A histidine on one strand of dienelactone hydrolase sat at the center of this binding site, where a helix and a strand of a 64-residue minibinder both met the target.

Target sequence: MSHILFFHSAVGLDDGVHAMAQTLRDAGHTVTTPDYYDGRTFESAEQGIAYRDEVGFRTLVDRVNESVDGIDGPVVAAGISLGSAMAQRLGKKDPRVRAAILLHAGGEAKPVEWPPDCALQMHYSVDDPWIDEGMPEHLLRSAARAGARTEHYLYPGASHLFADPTTSDYVKESADLMWDRVLGLLTHLDES

Starting binder: MTEEEEEELARRVIALLKSLVREYEERGEERFEVTAVPIYFKDKKRPSYYVVVGGLLYPVEVRR

Predicted starting complex, target first:
């Protein structure tokens, strides 16, 4: 089974993140849920983004790095929304990471170097208003050019956090399908 | 394949995925299986993309 580093969204390490992490634990995986918001949670994306901007992305990255520094590999990096940025950053840079699983986000402003031995799996809604056009394309292209195992999944509608069962964004059909696909990748990694 | 051609291919693949997902939603499909799986063969100048539809793989040609 895999050891998964599961990074929370811009609203912090809340009940929705714990529920999603529990889905992975119920499948027999070990899940670490780093708290890079220093115990803070927010009721809205607006409030959480304001905190993110006040603290600054660099500081949040430093907190993420510190929280996982002592963990022995190999690991899988997974993340929700803002947490996808943390997960893909680790996938790109950290040799312990076997796969980056990007939920409800993912992308780069320009093509980057991607490791050929880090799988990439992306999941987001077709009309997600938080996804900037071109950003997923650059990341998809970068992983494909490297020869990394890459899967790119789209879901109907505009729901951003469709897999978080604690929000009104929740879309059960999409969430169930997403989990089938995530767990399928983890099974593949275990068989390698 | 040039950098620009590779970028255009990725854009076309994602546009195709979006179109297929919207089409399946309009038809009322509860469990659609549409994704892109890019494979970069070293003896080729560009990634090859496969679309998975209903558990079957179809090669994607991005011509025109």
């Amino acid at each position: 089974m895999s050891h998964i580093l599961f990074f929370h969204s811009a609203v912090g390490l809340d009940d929705g993140v714990h529920a999603m992490a529990q889905t992975l634990r119920d499948a027999g995986h070990t899940v670490t849920t780093p708290d890079y918001y220093d115990g803070r949670t927010f009721e809205s994306a607006e409030q959480g983004i304001a905190y993110r901007d006040e603290v600054g992305f660099r500081t949040l990255v430093d907190r993420v790095n510190e929280s996982v520094d002592g963990i022995d590999g190999p690991v899988v990096a997974a993340g929700i929304s803002l947490g996808s940025a943390m997960a893909q950053r680790l996938g790109k840079k950290d040799p312990r990471v076997r796969a980056a699983i990007l939920l409800h986000a993912g992308g780069e402003a320009k093509p980057v170097e991607w490791p050929p031995d880090c799988a990439l799996q992306m999941h987001y809604s077709v009309d997600d208003p938080w996804i900037d056009e071109g950003m997923p394309e650059h990341l998809l292209r970068s992983a494909a050019r490297a020869g990394a195992r890459t899967e790119h999944y789209l879901y109907p509608g505009a729901s951003h956090l469709f897999a978080d069962p604690t929000t009104s964004d929740y879309v059960k059909e999409s969430a169930d399908l997403m989990w089938d696909r995530v767990l399928g990748l983890l099974t593949h990694l275990d068989e390698s | 394949m040039t950098e620009e051609e590779e970028e255009e291919l990725a854009r076309r693949v994602i546009a195709l995925l979006k179109s297929l997902v919207r089409e399946y939603e309009e038809r009322g499909e509860e469990r659609f299986e549409v994704t892109a799986v890019p494979i970069y063969f070293k003896d080729k100048k560009r990634p090859s993309y496969y679309v998975v539809v209903g558990g079957l793989l179809y090669p994607v040609e991005v011509r025109r």

That histidine, the target's His152, was flanked by Leu140 and Leu154, with charged residues farther out. All structures and binding effects described here were predicted by computer, not measured in a laboratory. Each variant was compared with the current lead, the best design up to that point.

## Val21 to Pro

The binder's helical Val21 rested against target Val126, Leu154, Tyr155 and Pro156. Once it became Pro, the binder was predicted to grip far more loosely. No reliable binding arrangement emerged, probably because proline disrupted the helix.

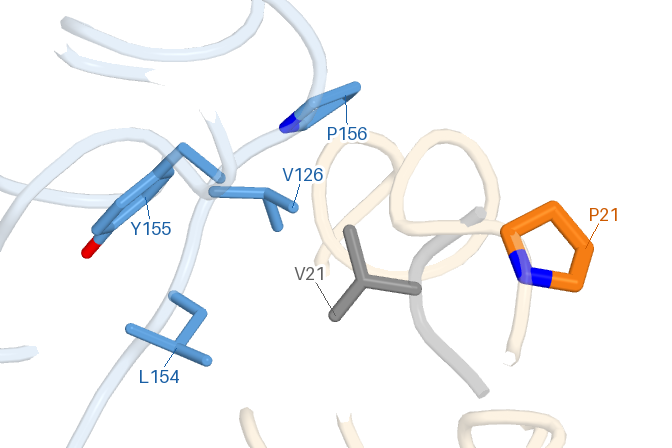
Val21 to Pro overlaid on the earlier pose, with the old side chain gray, the new one orange, and target Val126, Leu154, Tyr155 and Pro156 blue. Throughout, dashed lines are the polar contacts of just the one model drawn; only those that persist from model to model count as bonds in the text.

## Thr35 to Ile, Tyr40 to Trp

On the binder's first strand, Thr35 hydrogen-bonded to the backbone of target His152 and touched Tyr153, while loop residue Tyr40 met target Arg145 and Gly147. The swaps were thought to leave the binder about as able to bind, and neither was kept. Ile35 retained only the Tyr153 contact, and Trp40 added packing and a hydrogen bond to target Ala144. Binder Glu3 and Arg31 lost salt bridges, so gains and losses may have canceled.

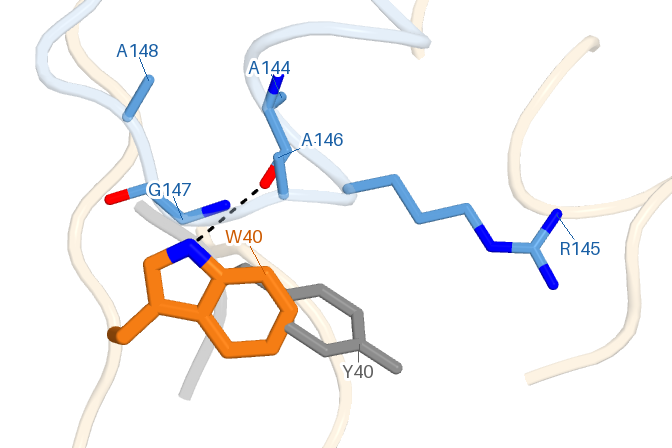
Tyr40 to Trp beside target Ala144, Arg145 and Gly147.

## Ala10 to Tyr

The binder's helical Ala10 only grazed target Glu137 and Arg141. With Tyr there, the modelled grip loosened sharply. No convincing complex formed, suggesting too little room for a ring.

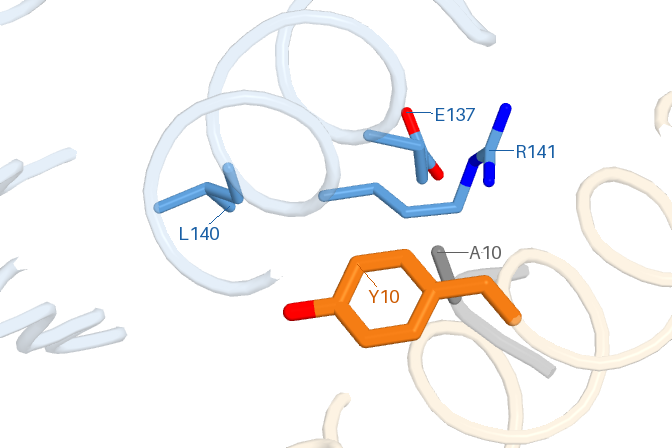
Ala10 to Tyr near target Glu137, Leu140 and Arg141.

## Glu6 to Gln, Thr35 to Leu

The binder's helical Glu6 formed salt bridges with target Arg141 and Arg145, and Thr35 met target His152 and Tyr153. These swaps were predicted to reduce affinity greatly, leaving the binder's placement uncertain. Losing the charge was a plausible cause, although Leu might also have suited the strand less than the beta-branched Thr or Ile.

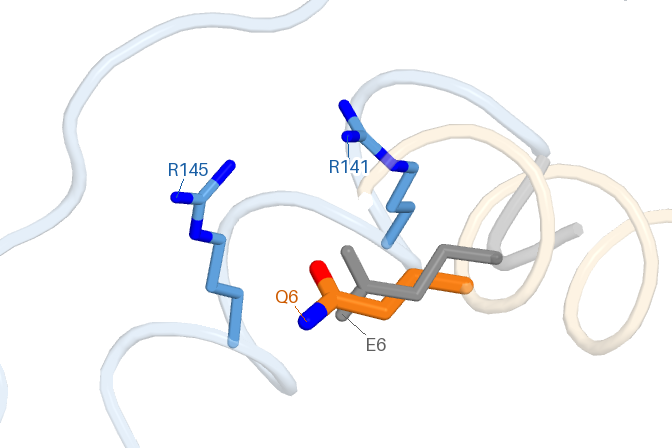
Glu6 to Gln beside target Arg141 and Arg145.

## Glu7 to Val

Glu7, on the binder's helix, lay against target Arg141. The binder bearing Val outperformed the current lead in the predictions and replaced it. Val7 kept that contact and added target His138, while binder Glu3, Glu6 and Ala10 gained packing against target Pro111, Arg145 and Leu140, respectively. A more snugly seated helix apparently outweighed the loss of Glu3's salt bridge.

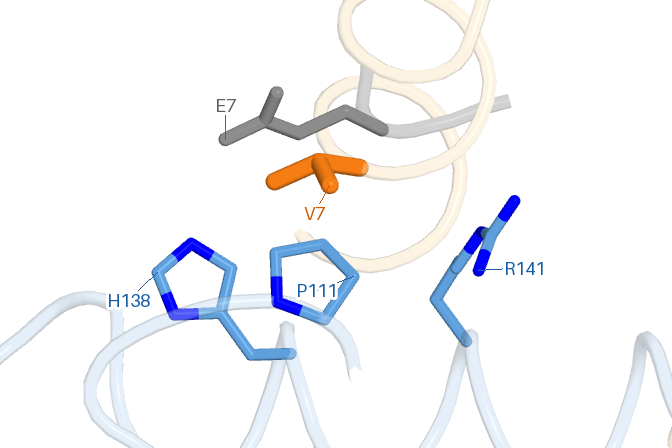
Glu7 to Val with target Pro111, His138 and Arg141.

## Val13 to Tyr

The binder's helical Val13 just brushed target Leu140. The swap to Tyr likely disfavored complex formation. The ring did pack against Leu140, but binder Ala10, Leu17 and Lys18 lost contact with target Leu140, His152 and Leu154, respectively, as though the bulk had shifted the helix.

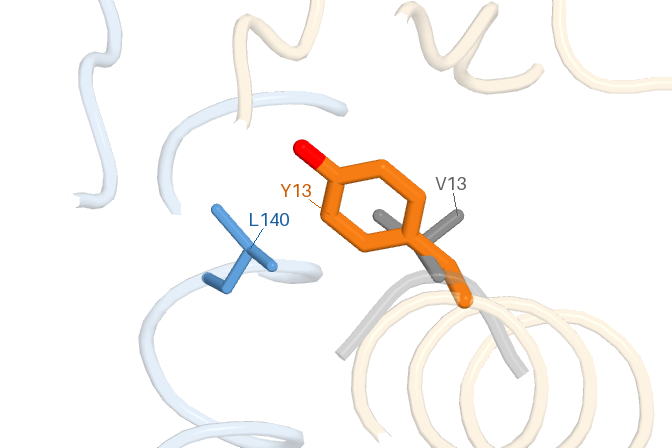
Val13 to Tyr beside target Leu140.

## Ala36 to Asp, Pro38 to Gly

Along the binder's first strand, Ala36 lightly touched target Thr150, Glu151 and His152, and Pro38 sat against target Ala144 and Thr150. Once both swaps were made, a much looser grip was expected. No dependable complex appeared. A partly buried charge, a floppier backbone or both could have undone the strand's fit.

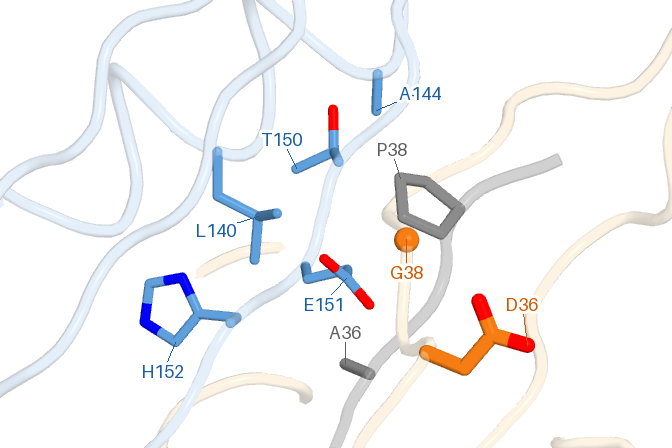
Ala36 to Asp and Pro38 to Gly overlaid on the earlier pose, near target Ala144, Thr150 and His152.

## Leu17 to Asn

The binder's helical Leu17 packed against target His152 and Leu154. The Asn variant was thought to be far less able to bind. It still touched Leu154 and made hydrogen bonds to His152, but binder Phe32 and Lys45 lost backbone hydrogen bonds to target Arg181 and Arg145. The new bonds probably could not repay the lost hydrophobic packing and the cost of stripping water from an amide.

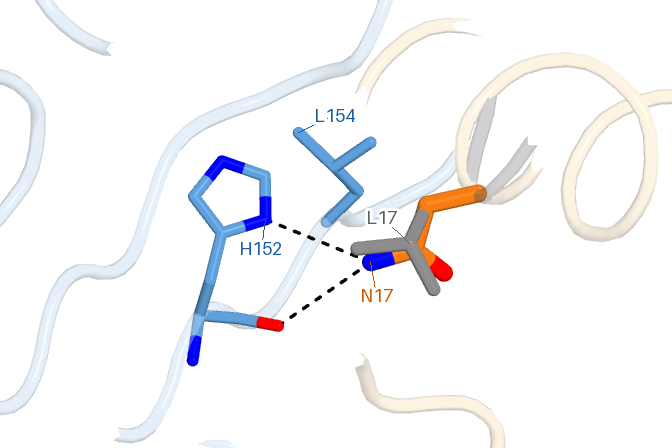
Leu17 to Asn with target His152 and Leu154.

## Phe32 to Ala, Leu57 to Val

Binder loop residue Phe32 touched target Pro156 and Leu177, and its backbone bonded to target Arg181. Leu57, on the binder's third strand, had no lasting target contact. The variant's computed grip neither tightened nor loosened appreciably, and the current lead stayed. Neither new residue held a steady contact, suggesting that the ring was dispensable.

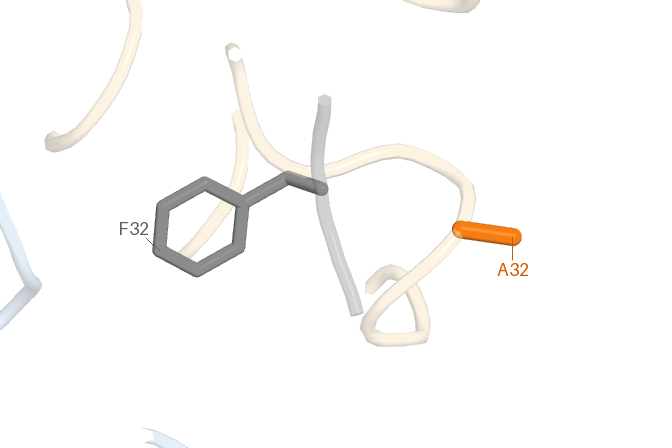
Phe32 to Ala with the old binder overlaid on the new pose and no target residue close enough to draw.

## Pro38 to Leu, Tyr40 to Lys

Binder Pro38 rested on target Ala144 and Thr150, while Tyr40 now only skimmed target Ala144, Arg145 and Gly147. The pair of swaps was predicted to reduce affinity severely, and the binder found no clear placement. Leu may have fitted poorly, or Lys may have been repelled by Arg145.

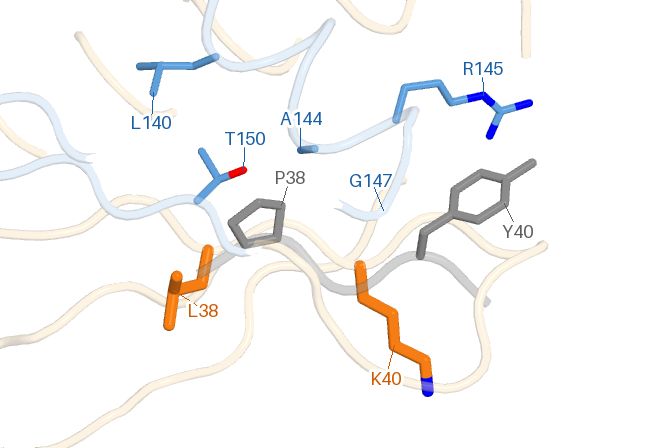
Pro38 to Leu and Tyr40 to Lys near target Ala144, Arg145 and Thr150.

## Glu29 to Ile, Tyr40 to Asp

In the binder's loops, Glu29 made no stable target contact and Tyr40 lay loosely by target Ala144, Arg145 and Gly147. The binder bearing both swaps was computed to outperform the current lead, and both were carried forward. Neither new residue steadily touched the target, although binder Glu30 gained contact with target Glu173. Asp may have suited the positive charge around Arg145, but neither swap could be credited alone.

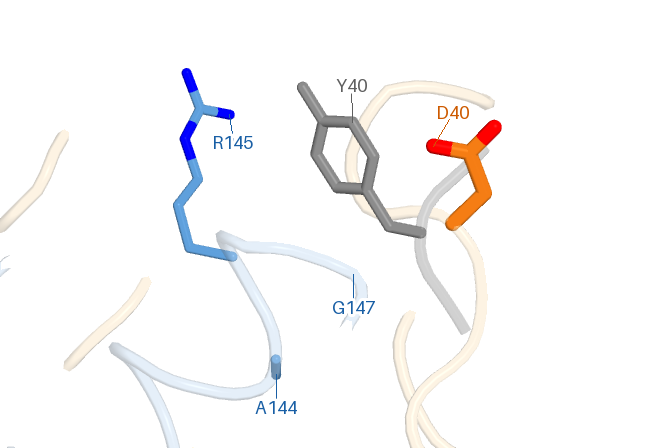
Tyr40 to Asp near target Ala144, Arg145 and Gly147.

## Arg11 to Tyr, Lys18 to Glu

From the binder's helix, Arg11 touched target Glu137, and Lys18 lay across target Val126 and Leu154. Together the swaps likely disfavored complex formation strongly. No trustworthy arrangement remained, perhaps because both removed long, positive side chains near the target's acidic Glu137 and Asp127.

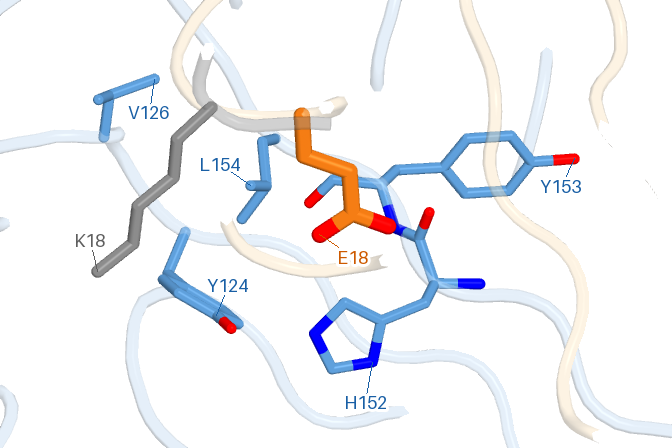
Lys18 to Glu overlaid on the earlier pose, near target Val126, His152 and Leu154.

## Val13 to Met

Binder Val13 still made only glancing contact with target Leu140. Once it became Met, the binder was expected to grip more loosely. Met touched Leu140 no better, and binder Glu30 lost its contact with target Glu173. As with Tyr, extra size seemed unwelcome, though the contacts offered no clear mechanism.

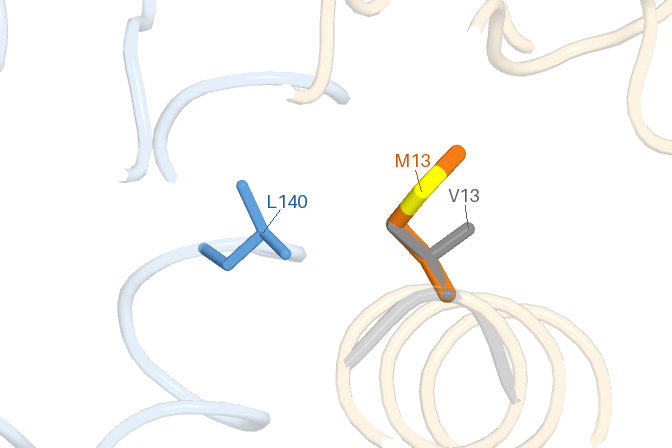
Val13 to Met beside target Leu140.

## Glu30 to Lys, Thr35 to Pro

Binder loop residue Glu30 touched the like-charged target Glu173, and Thr35 bonded to the backbone of target His152. This variant was thought to be much less able to bind, and it had no well-defined docking position. Proline, lacking both a hydroxyl and a backbone NH, may have spoiled the strand pairing, but Lys could have contributed too.

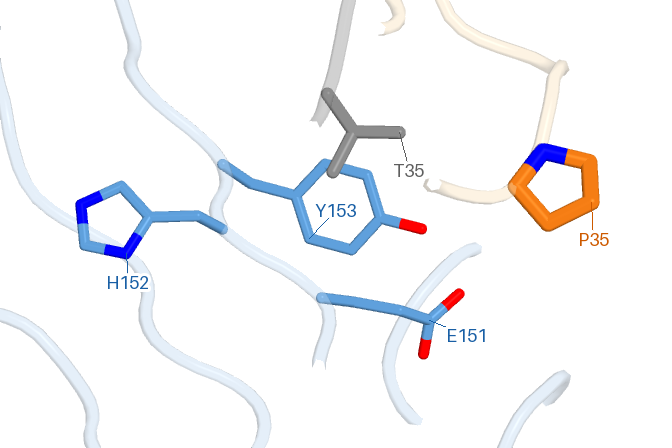
Thr35 to Pro overlaid on the earlier pose, beside target Glu151, His152 and Tyr153.

## Glu26 to Arg, Arg27 to Glu

These neighbors near the end of the binder's helix had no persistent contact with the target. With their charges exchanged, the predicted grip tightened, and the variant became the current lead. Neither new residue engaged the target, so the contacts did not explain the gain.

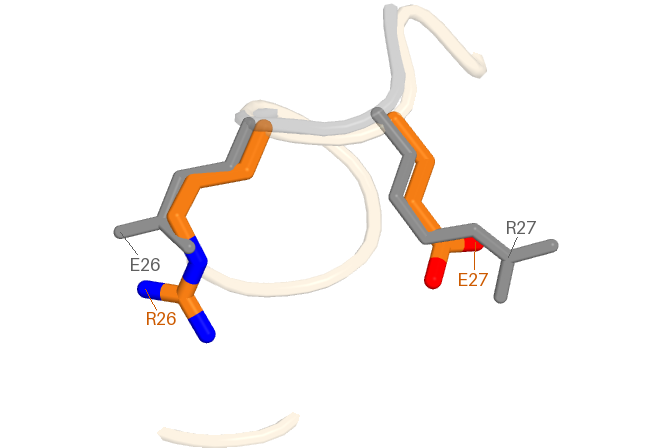
Glu26 to Arg and Arg27 to Glu, with no target residue near enough to draw.

## Ala15 to Glu, Arg31 to Glu

The binder's helical Ala15 had no steady target partner, whereas its loop residue Arg31 touched target Leu177 and formed a salt bridge with Asp180. The swaps were predicted to reduce affinity steeply. Neither Glu held on to the target, and binder Glu30 and Phe32 lost their packing against target Glu173 and Leu177. Repulsion from Asp180 plausibly displaced the loop, although Glu31 was never tested alone.

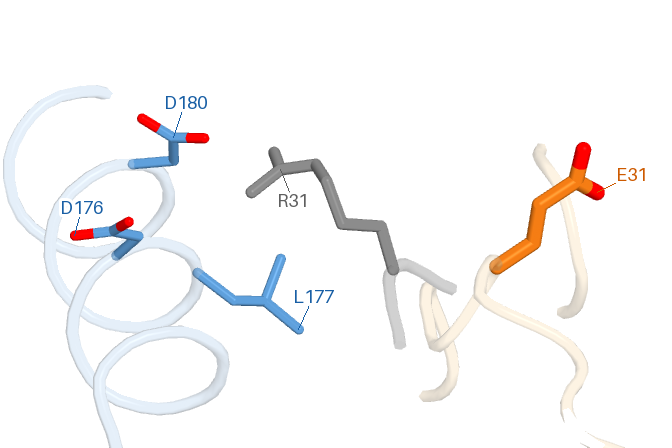
Arg31 to Glu near target Asp176, Leu177 and Asp180.

## Glu30 to Arg

Binder Glu30 still lay against target Glu173 despite their shared negative charge. The binder bearing Arg underperformed the current lead in the predictions. Arg30 formed no salt bridge and merely brushed target Leu177, suggesting that an opposite charge offered little without the geometry to pair it.

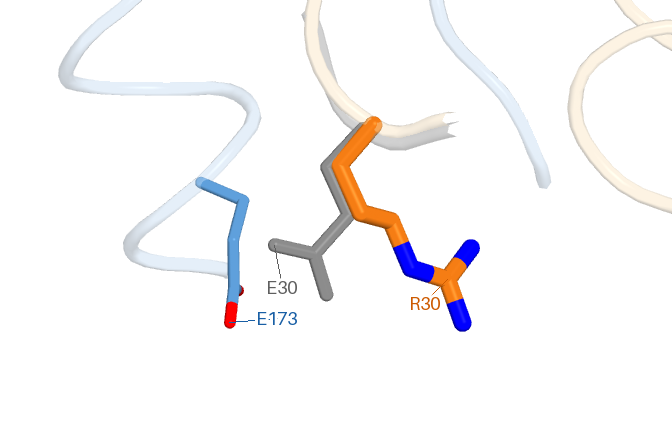
Glu30 to Arg near target Glu173.

## The final design and its interface

The best design carried Glu7 to Val, Glu26 to Arg, Arg27 to Glu, Glu29 to Ile and Tyr40 to Asp. It was predicted to bind far better than the start, through a confidently modelled interface.

Final binder: MTEEEEVELARRVIALLKSLVREYEREGIERFEVTAVPIDFKDKKRPSYYVVVGGLLYPVEVRR

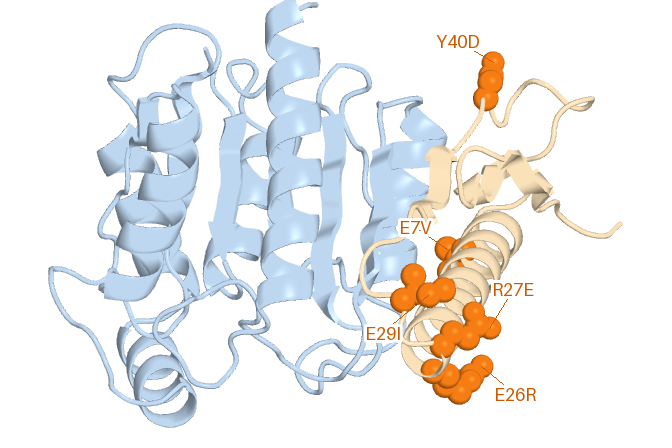
The final complex, with the target pale blue, the binder pale orange and the changed side chains as orange spheres.

The predictions favored a close-fitting, largely nonpolar helix face: Val7 against target His138 and Arg141, small residues at binder positions 10 and 13, and hydrophobic Leu17 and Val21 around target Leu154. Binder Ile14 also packed centrally but was never varied. Alongside, they favored an undisturbed binder strand with Ala36, Pro38 and a beta-branched residue at position 35.

At the edges, the favored designs kept binder Glu6 facing target Arg141 and Arg145, binder Arg31 facing target Asp180, and long, positive side chains at binder positions 11 and 18. That evidence, like the strand's, came from paired swaps. The predictions argued against new prolines within the contacting helix or strand, added bulk at binder positions 10 and 13, a polar residue at 17, and a positive charge at 30.